Minibinder substitutions against an actinomycete sigma-24 subunit

The binder covered a helical surface of the RNA polymerase sigma-24 subunit (ECF subfamily) from Actinomycetes, where nonpolar side chains lay among acidic and basic ones. It was a minibinder of 67 residues in three helices, and it met the target mainly through the first two.

Target sequence: MDPTPVSAILHDRESLEAFYLEHLPWVRRFVARRVDDADTAADLTADVFIAAIGAADRYQDTGAAPRAWLAGIARNVVAMHHRRRSREHTANGRIEGRALLDESSTDHIVTRIDGERAARLVLARVAELPATQRAVVELVAVDGLSLTEAAAALGITATNARVRYHRGRTRLRLDLPDPFEVMT

Starting binder sequence: MNEEEKEYFKDAAKFAYIIVKVNKIKSGSDAIKVYRKVYRKMMRYMNKPYDDEEFEEFKKEVLKLME

The predicted pose of the binder on its target:
């Protein structure tokens, strides 16, 4: 199946729907790996697509896969959420929990969060890497992007992404057990 | 509202329609909750306040897509 081009999602409803359905499972998993609350995960999943729609008119086709472009947006949305959550924990102890998109999807997202627990543990280990290596390893080893896609999402060359990925994987094996061993 | 914001408004309405369709939401009141959530997120993304009259216009944009 050919991916829906980013340039098409603003042209008609069918292209936007195809894009949404194509990427929704990946975005759900990306968010579920990085948050521990189903209502928050549903909210951020919606935020990723709202941000993508808002950014699509400025998209410059560099040949990068739509997934790589969307991954950059998803990383930013989650980062902004964590920054807001830090401020809210300091200033406000009351949080209104609300399933923002739909109630029937809440059960699906709860199952996804539980199913992503192993990935969250790997992300915690990956967080110990230097920032440049960490970003590439997260996108490739945890989120399932190719090295080319990760390079595009991060705005670096494929060669640079490959070097950072290799160094990060080597450091993880030297410092702590292989992530595969933890899962088996 | 400038032309970019008007287009985003229409595109967000398409998204709200798609969410209701994909999730098979049949209750009119539940659909309106989705429309409101999408509208609120769009306004937050544009750094603009929620406006009741604009939300009524947002709902009208979604209804046009059902025709």
């Amino acid at each position: 199946m050919d991916p829906t081009p980013v340039s098409a999602i603003l042209h008609d409803r069918e292209s936007l729907e195809a894009f949404y359905l194509e990427h929704l499972p990946w975005v759900r998993r990306f968010v579920a790996r990085r948050v521990d609350d189903a209502d928050t995960a549903a909210d951020l999943t919606a935020d990723v697509f709202i941000a993508a729609i808002g950014a699509a008119d400025r998209y410059q086709d560099t040949g990068a896969a739509p997934r790589a472009w969307l991954a950059g947006i998803a990383r930013n949305v989650v980062a902004m959420h964590h920054r807001r959550r830090s401020r809210e924990h300091t200033a406000n102890g009351r949080i209104e929990g609300r399933a923002l998109l739909d109630e029937s999807s809440t059960d699906h997202i709860v199952t996804r969060i539980d199913g992503e627990r192993a990935a969250r543990l790997v992300l915690a280990r990956v967080a110990e890497l230097p920032a440049t290596q960490r970003a590439v390893v997260e996108l490739v080893a945890v989120d399932g992007l190719s090295l080319t896609e990760a390079a595009a999402a991060l705005g670096i060359t494929a060669t640079n992404a490959r070097v950072r990925y290799h160094r990060g994987r080597t450091r993880l094996r030297l410092d702590l057990p292989d992530p595969f061993e933890v899962m088996t | 509202m400038n032309e970019e914001e008007k287009e985003y408004f229409k595109d967000a309405a398409k998204f709200a329609y798609i969410i209701v369709k994909v999730n098979k939401i049949k209750s009119g009141s539940d659909a309106i909750k989705v429309y409101r959530k999408v509208y609120r997120k769009m306004m937050r993304y544009m750094n603009k306040p929620y406006d009741d009259e604009e939300f009524e216009e947002f709902k009208k944009e979604v209804l046009k897509l059902m025709e």

All structures were computed, and the effect of each substitution was inferred from the predicted interface, not measured. Each step was built on the current lead, meaning the best design up to that point, and compared with it. The starting binder was the first lead.

Step 1. For I18W with L65Q, predicted binding to the target was much lower. The binder's Ile18, in helix 1, had rested against the target's Arg13, Leu16 and Glu17, while the backbone of Leu65, in helix 3, had hydrogen-bonded to the same arginine. The variant could not be placed reliably on the target. Tryptophan may have been too bulky for the site, but the two substitutions were not separated, and neither was kept.

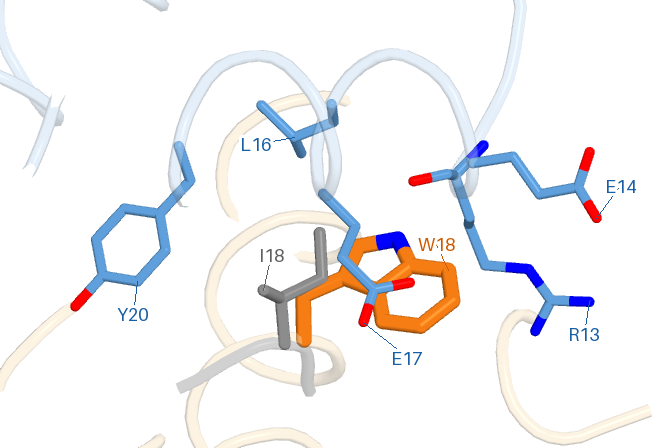
I18W near the target's Arg13, Leu16, Glu17 and Tyr20, with the old side chain in gray, the new one in orange and target residues in blue. Here and below, any dashes link polar atoms that lie close in one sampled model; the discussion ignores those that don't recur across predictions.

Step 2. D11N with F15T was a large predicted regression from the current lead. In binder helix 1, Asp11 had lain against the target's Leu10 and Ile53, and Phe15 against a hydrophobic cluster formed by the target's Tyr20, Phe49, Ile50 and Ile53. No dependable bound arrangement emerged. A small, polar threonine would cover that cluster poorly, although D11N may also have contributed.

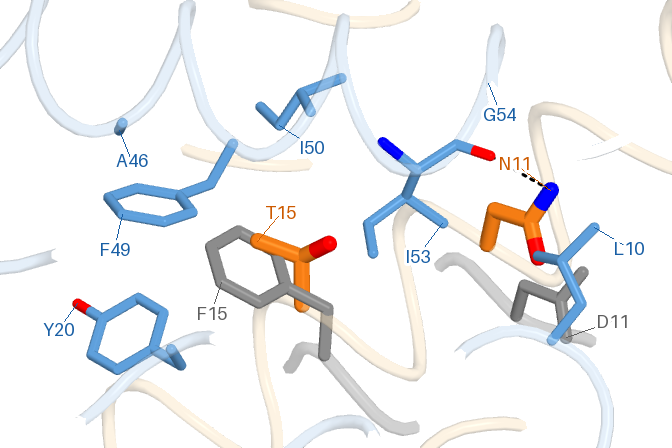
F15T and D11N with the target's Leu10, Tyr20, Phe49, Ile50 and Ile53.

Step 3. Modeling suggested that, upon Y8F, the binder gained affinity for the target. Its Tyr8, in helix 1, had packed against the target's Ile53 and Gly54 and hydrogen-bonded to the backbone of Ile50. Phenylalanine kept the packing and gave up the bond. A hydroxyl must shed water to enter an interface, and this one perhaps did not repay that cost. The Y8F variant became the current lead.

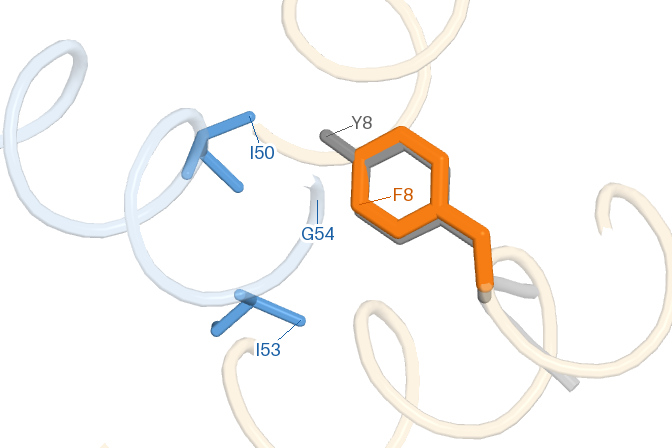
Y8F beside the target's Ile50, Ile53 and Gly54.

Step 4. Prediction placed I25K with V34L below the current lead. Binder position 25, in a loop, only grazed the target's Asp102 as either isoleucine or lysine. In helix 2, Leu34 packed against the target's Leu100, which valine had hardly reached. The added contact did not explain the decline, and the pair was dropped.

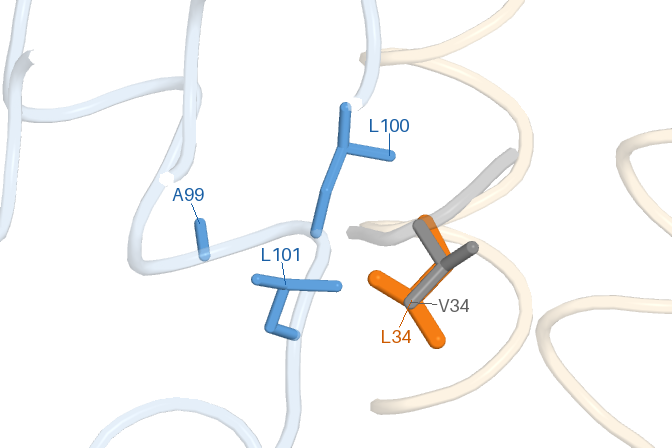
V34L near the target's Ala99, Leu100 and Leu101.

Step 5. The F15W variant was predicted to bind far less tightly than the current lead. Tryptophan still met the target's Tyr20, Phe49, Ile50 and Ile53, and reached Ala46 as well. Elsewhere, the binder's Phe8 gained contact with the target's Ile50, and the binder's Lys41 stopped packing against the target's Asp47. As the only substitution, tryptophan accounted for the loss, probably because its double ring crowded the hydrophobic cluster.

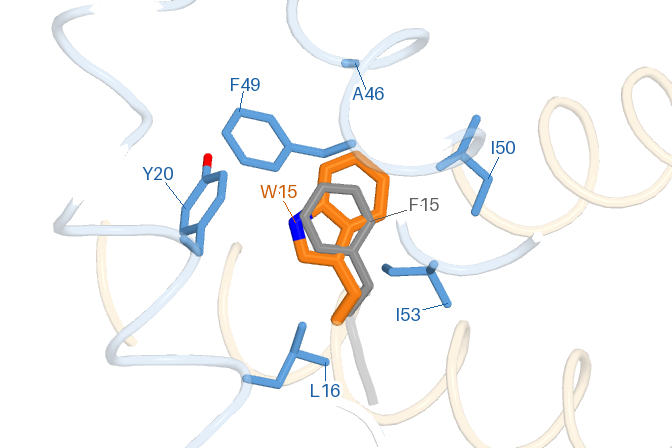
F15W among the target's Tyr20, Ala46, Phe49, Ile50 and Ile53.

Step 6. For K14D, predicted binding was about steady. The binder's Lys14, in helix 1, had only skimmed the target around Arg13, whereas aspartate packed against that arginine and formed a salt bridge. Other contacts came and went, and the backbone hydrogen bond from the binder's Leu65 to the same arginine disappeared. The new charge pair brought no net benefit, so Lys14 stayed.

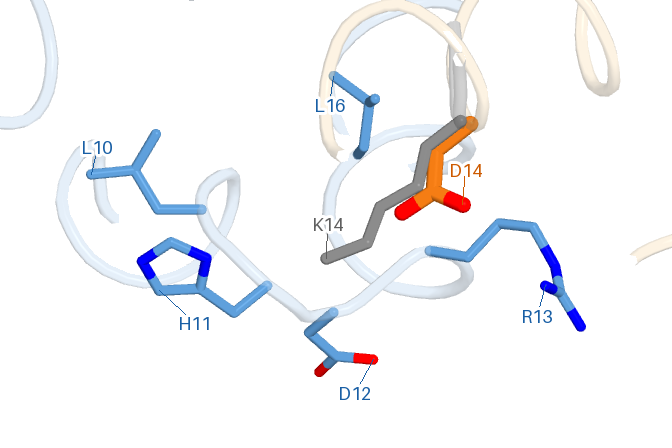
K14D beside the target's Leu10, His11, Asp12, Arg13 and Leu16.

Step 7. R40D with Y45R, both in binder helix 2, was a predicted regression from the current lead. Position 40 had no lasting contact with the target before or after. Tyr45 had lain over the target's Ala51 and Gly54 and hydrogen-bonded to Arg58; the replacement arginine held only Ala51. Losing a flat ring over these small residues was a plausible cause, though the charge reversal at position 40 could not be excluded.

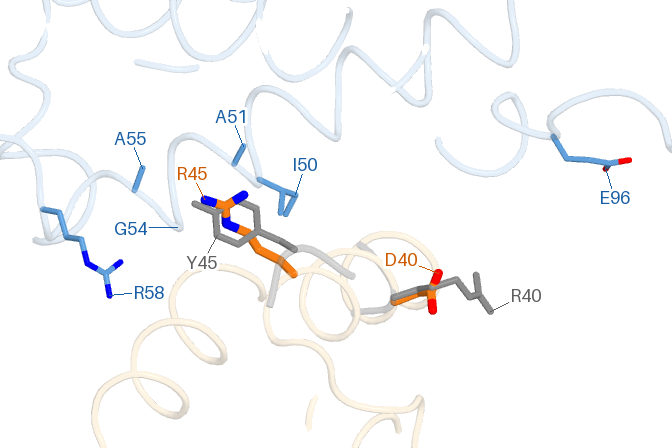
Y45R and R40D with the target's Ile50, Ala51, Gly54, Ala55, Arg58 and Glu96.

Step 8. Modeling suggested that, upon E4K, the binder roughly retained its affinity. Its Glu4, early in helix 1, had formed a salt bridge with the target's Arg58 while sitting near the like-charged Asp57. Lysine swapped these relationships, pairing with the aspartate and lying near the arginine. Either charge thus met both attraction and repulsion, which may explain the tie. Glu4 remained.

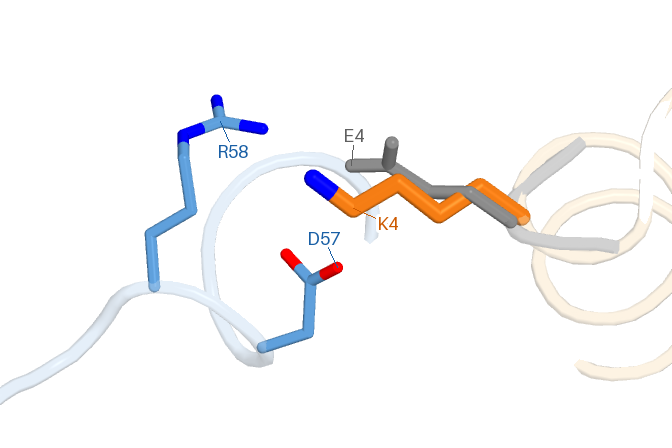
E4K next to the target's Asp57 and Arg58.

Step 9. M42F came out below the current lead in predicted binding. At this position in binder helix 2, both methionine and phenylalanine made only glancing contact with the target's Ile50. A few packing contacts appeared elsewhere, and the binder's Glu4 lost its salt bridge to the target's Arg58. These shifts offered no clear explanation, and methionine was kept.

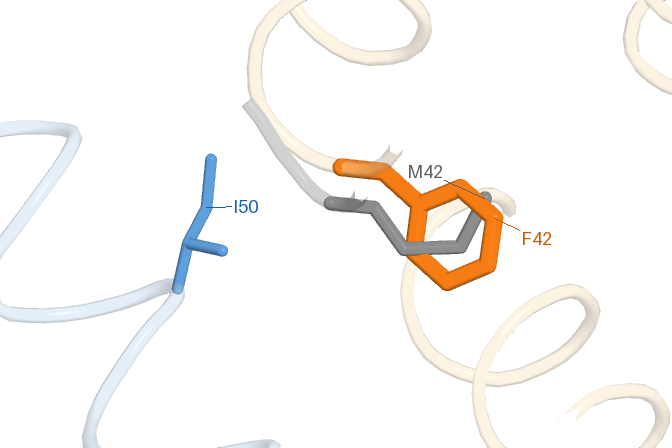
M42F near the target's Ile50.

Step 10. The variant carrying F8Y and F15G was expected to bind far less tightly than the current lead. The binder's Phe8 had covered the target's Ile53 and Gly54, and Phe15 the hydrophobic cluster; afterwards, no trustworthy complex was found. F8Y undid the substitution from step 3, but the starting binder had docked with tyrosine there. Suspicion therefore fell mainly on glycine, which leaves the cluster bare and tends to destabilize helices.

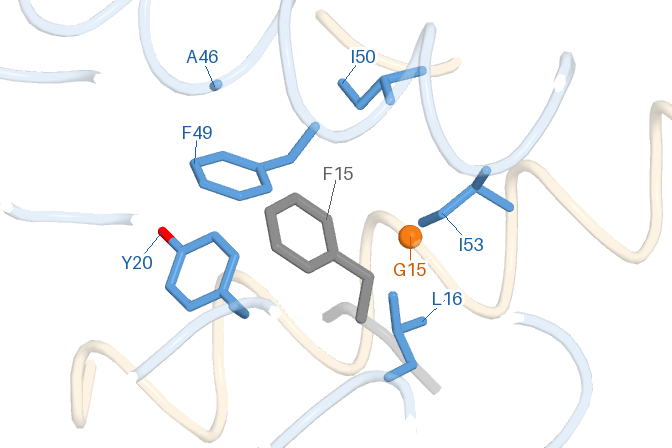
F15G facing the target's Leu16, Tyr20, Phe49, Ile50 and Ile53.

Step 11. For F15I with R44K, predicted binding was much lower. The binder's Ile15 touched the target's Leu16, Ile50 and Ile53 but no longer reached Tyr20 or Phe49. In binder helix 2, Lys44 packed against the target's Arg84, preserving the like-charge encounter that Arg44 had shown. Isoleucine branches close to the backbone and may have had the wrong shape for the cluster, but its effect was not isolated.

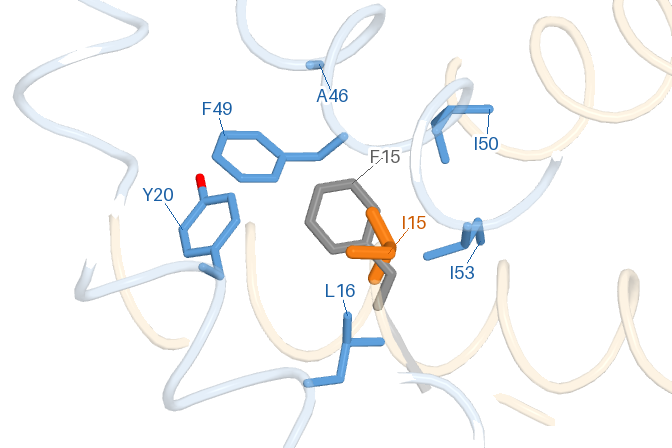
F15I among the target's Leu16, Tyr20, Phe49, Ile50 and Ile53.

Step 12. E4N with F15L brought essentially no predicted change from the current lead. The binder's Asn4 let go of the target's Asp57 and Arg58, while Leu15 preserved phenylalanine's contacts with the target's Tyr20, Phe49, Ile50 and Ile53. Like phenylalanine, leucine branches one carbon farther out than isoleucine, suggesting that reach and shape mattered more than aromaticity. The lead was unchanged.

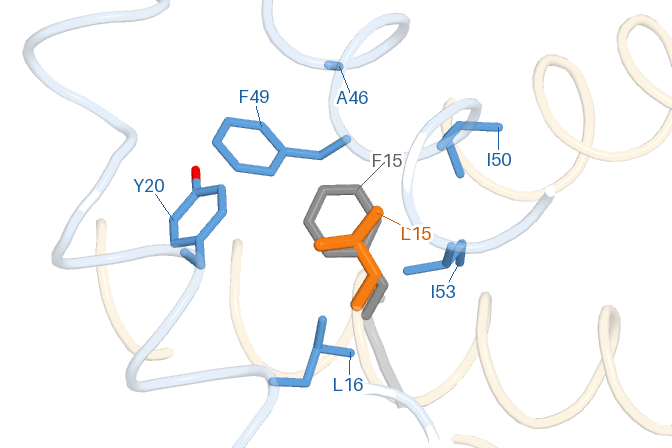
F15L among the target's Tyr20, Phe49, Ile50 and Ile53.

Step 13. Modeling suggested that, upon V22T and K41S, the binder gained affinity. Its Thr22, in helix 1, lay against the target's Glu17 and Leu21 as valine had. In helix 2, Lys41 had formed salt bridges with the target's Asp43 and Asp47. Serine lost these but hydrogen-bonded to Asp47 and still packed against the target's Ala46, Asp47 and Ile50. The binder's Arg44 took over the salt bridge to that aspartate, and its Phe8 and Met42 settled onto the target's Ile50. A smaller residue at position 41 may have allowed a closer fit, but neither substitution could be credited alone. Both entered the current lead.

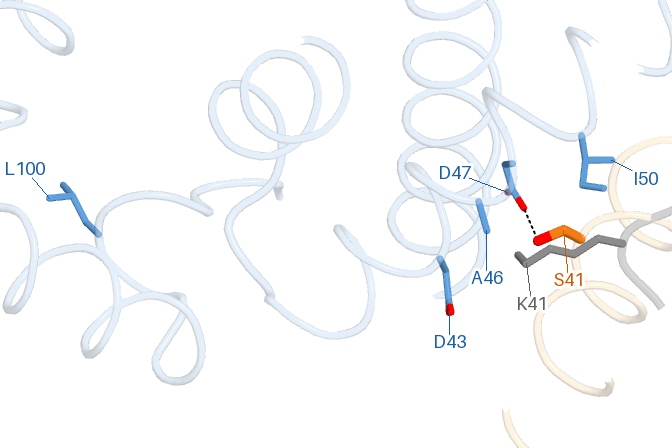
K41S with the target's Asp43, Ala46, Asp47, Ile50 and Leu100.

Step 14. Prediction put I19L with S41I below the current lead. In binder helix 1, Leu19 made firmer contact with the target's Tyr20 than isoleucine had. Ile41 still met the target's Asp47 and Ile50, but lost Ala46 and the hydrogen bond that serine had made. The binder's Tyr45 also shifted from the target's Gly54 toward Asp47. A branched, nonpolar residue may have fitted poorly beside the aspartate, though I19L remained a possible contributor.

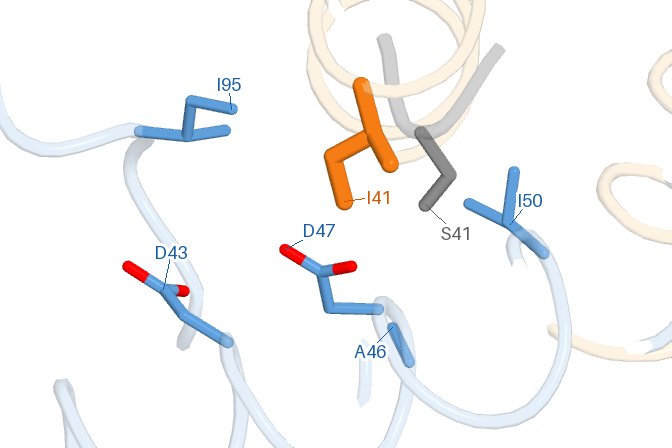
S41I near the target's Asp43, Ala46, Asp47 and Ile50.

Step 15. The variant with I18Y and T22V was predicted to bind far less tightly than the current lead. The binder's Ile18 had spanned the target's Arg13, Leu16, Glu17 and Tyr20, but tyrosine retained only Glu17. The binder's Val22 lost steady contact altogether. Since valine had packed there in earlier leads, the large ring at position 18 was the likelier cause, echoing step 1, although reversing V22T may have added to the loss.

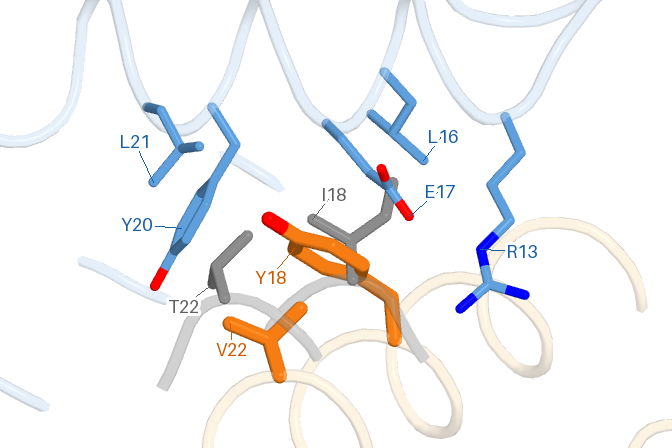
I18Y and T22V with the target's Arg13, Leu16, Glu17, Tyr20 and Leu21.

Step 16. For E4Q with Y45L, predicted binding was lower. Binder position 4 had no stable target contact with either residue. Leu45 still touched the target's Ile50 and Ala51, but lost tyrosine's packing on Gly54 and its hydrogen bonds to the Gly54 backbone and Arg58. Position 4 had tolerated other changes, so the decline probably came from removing the ring and its hydroxyl, consistent with step 7.

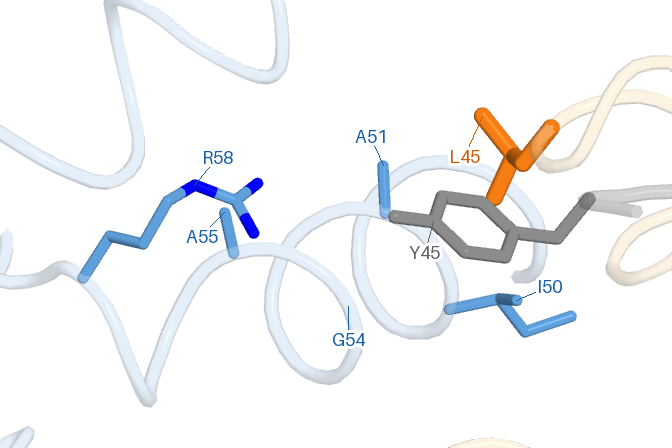
Y45L beside the target's Ile50, Ala51, Gly54, Ala55 and Arg58.

Step 17. L65A left predicted binding about where the current lead had it. The binder's Leu65 had only brushed the target's Arg13, and alanine hydrogen-bonded to it through the backbone, an interaction that needs no particular side chain. The binder's Glu4 also regained its salt bridge to the target's Arg58. These contacts yielded no evident advantage, and leucine stayed.

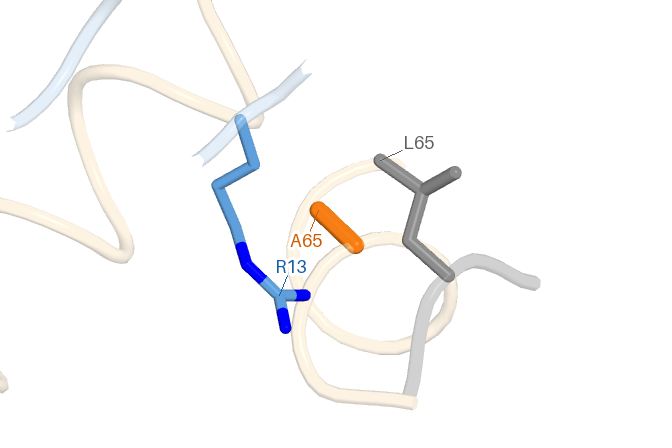
L65A near the target's Arg13.

Step 18. Modeling suggested that, upon E4L and Y17S, the binder kept about the same affinity. Its Leu4 made faint contact with the target's Asp57, where glutamate had held nothing consistently. In binder helix 1, Tyr17 had packed against the target's Arg13, and serine hydrogen-bonded to it instead. One interaction may have compensated for the other, and the pair was not adopted.

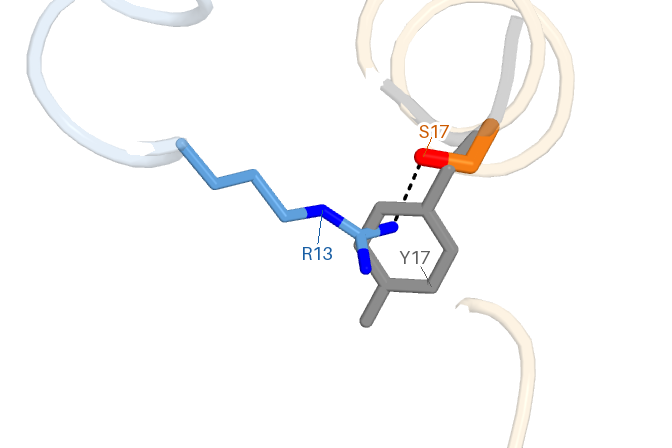
Y17S beside the target's Arg13.

The best design overall was the lead from step 13, carrying Y8F, V22T and K41S. It was predicted to bind far better than the starting binder, and its interface was modeled with confidence.

Final binder sequence: MNEEEKEFFKDAAKFAYIIVKTNKIKSGSDAIKVYRKVYRSMMRYMNKPYDDEEFEEFKKEVLKLME

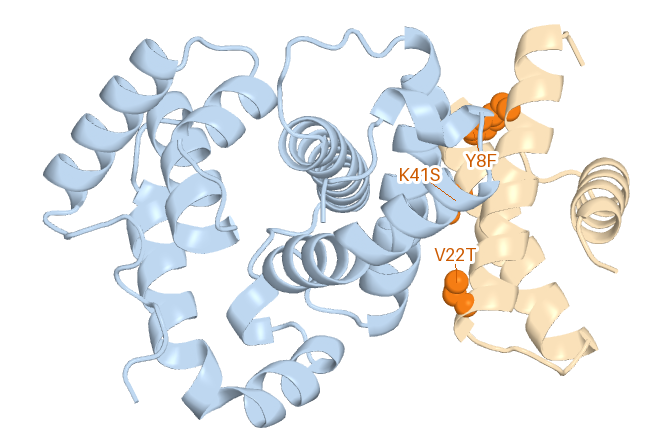
The whole final complex, with the target in pale blue, the binder in pale orange and side chains that differ from the start as orange spheres.

Against this target, the predictions favored a closely fitted nonpolar core on binder helix 1. Position 15 needed a side chain that reached the target's Tyr20, Phe49, Ile50 and Ile53 without crowding them. Phenylalanine served, as did leucine in a paired change, whereas tryptophan and the variants containing isoleucine, threonine or glycine fell sharply. At binder position 8, phenylalanine was preferred to tyrosine over the target's Ile53 and Gly54. At binder position 18, the results favored keeping isoleucine and avoiding large aromatics, though these were tried only alongside other substitutions.

On binder helix 2, the predictions favored Tyr45, with its ring over the target's Ala51 and Gly54 and its hydroxyl available for hydrogen bonding, and disfavored phenylalanine at position 42. They also favored a small, polar Ser41 beside the target's Asp47, in combination with the binder's Thr22, with the binder's Arg44 supplying the salt bridge. Binder positions 4, 14, 17 and 65 accepted some substitutions without benefit. Added salt bridges and extra contacts were no guarantee of better predicted binding; the fit of side chains around the target's hydrophobic cluster appeared to matter most.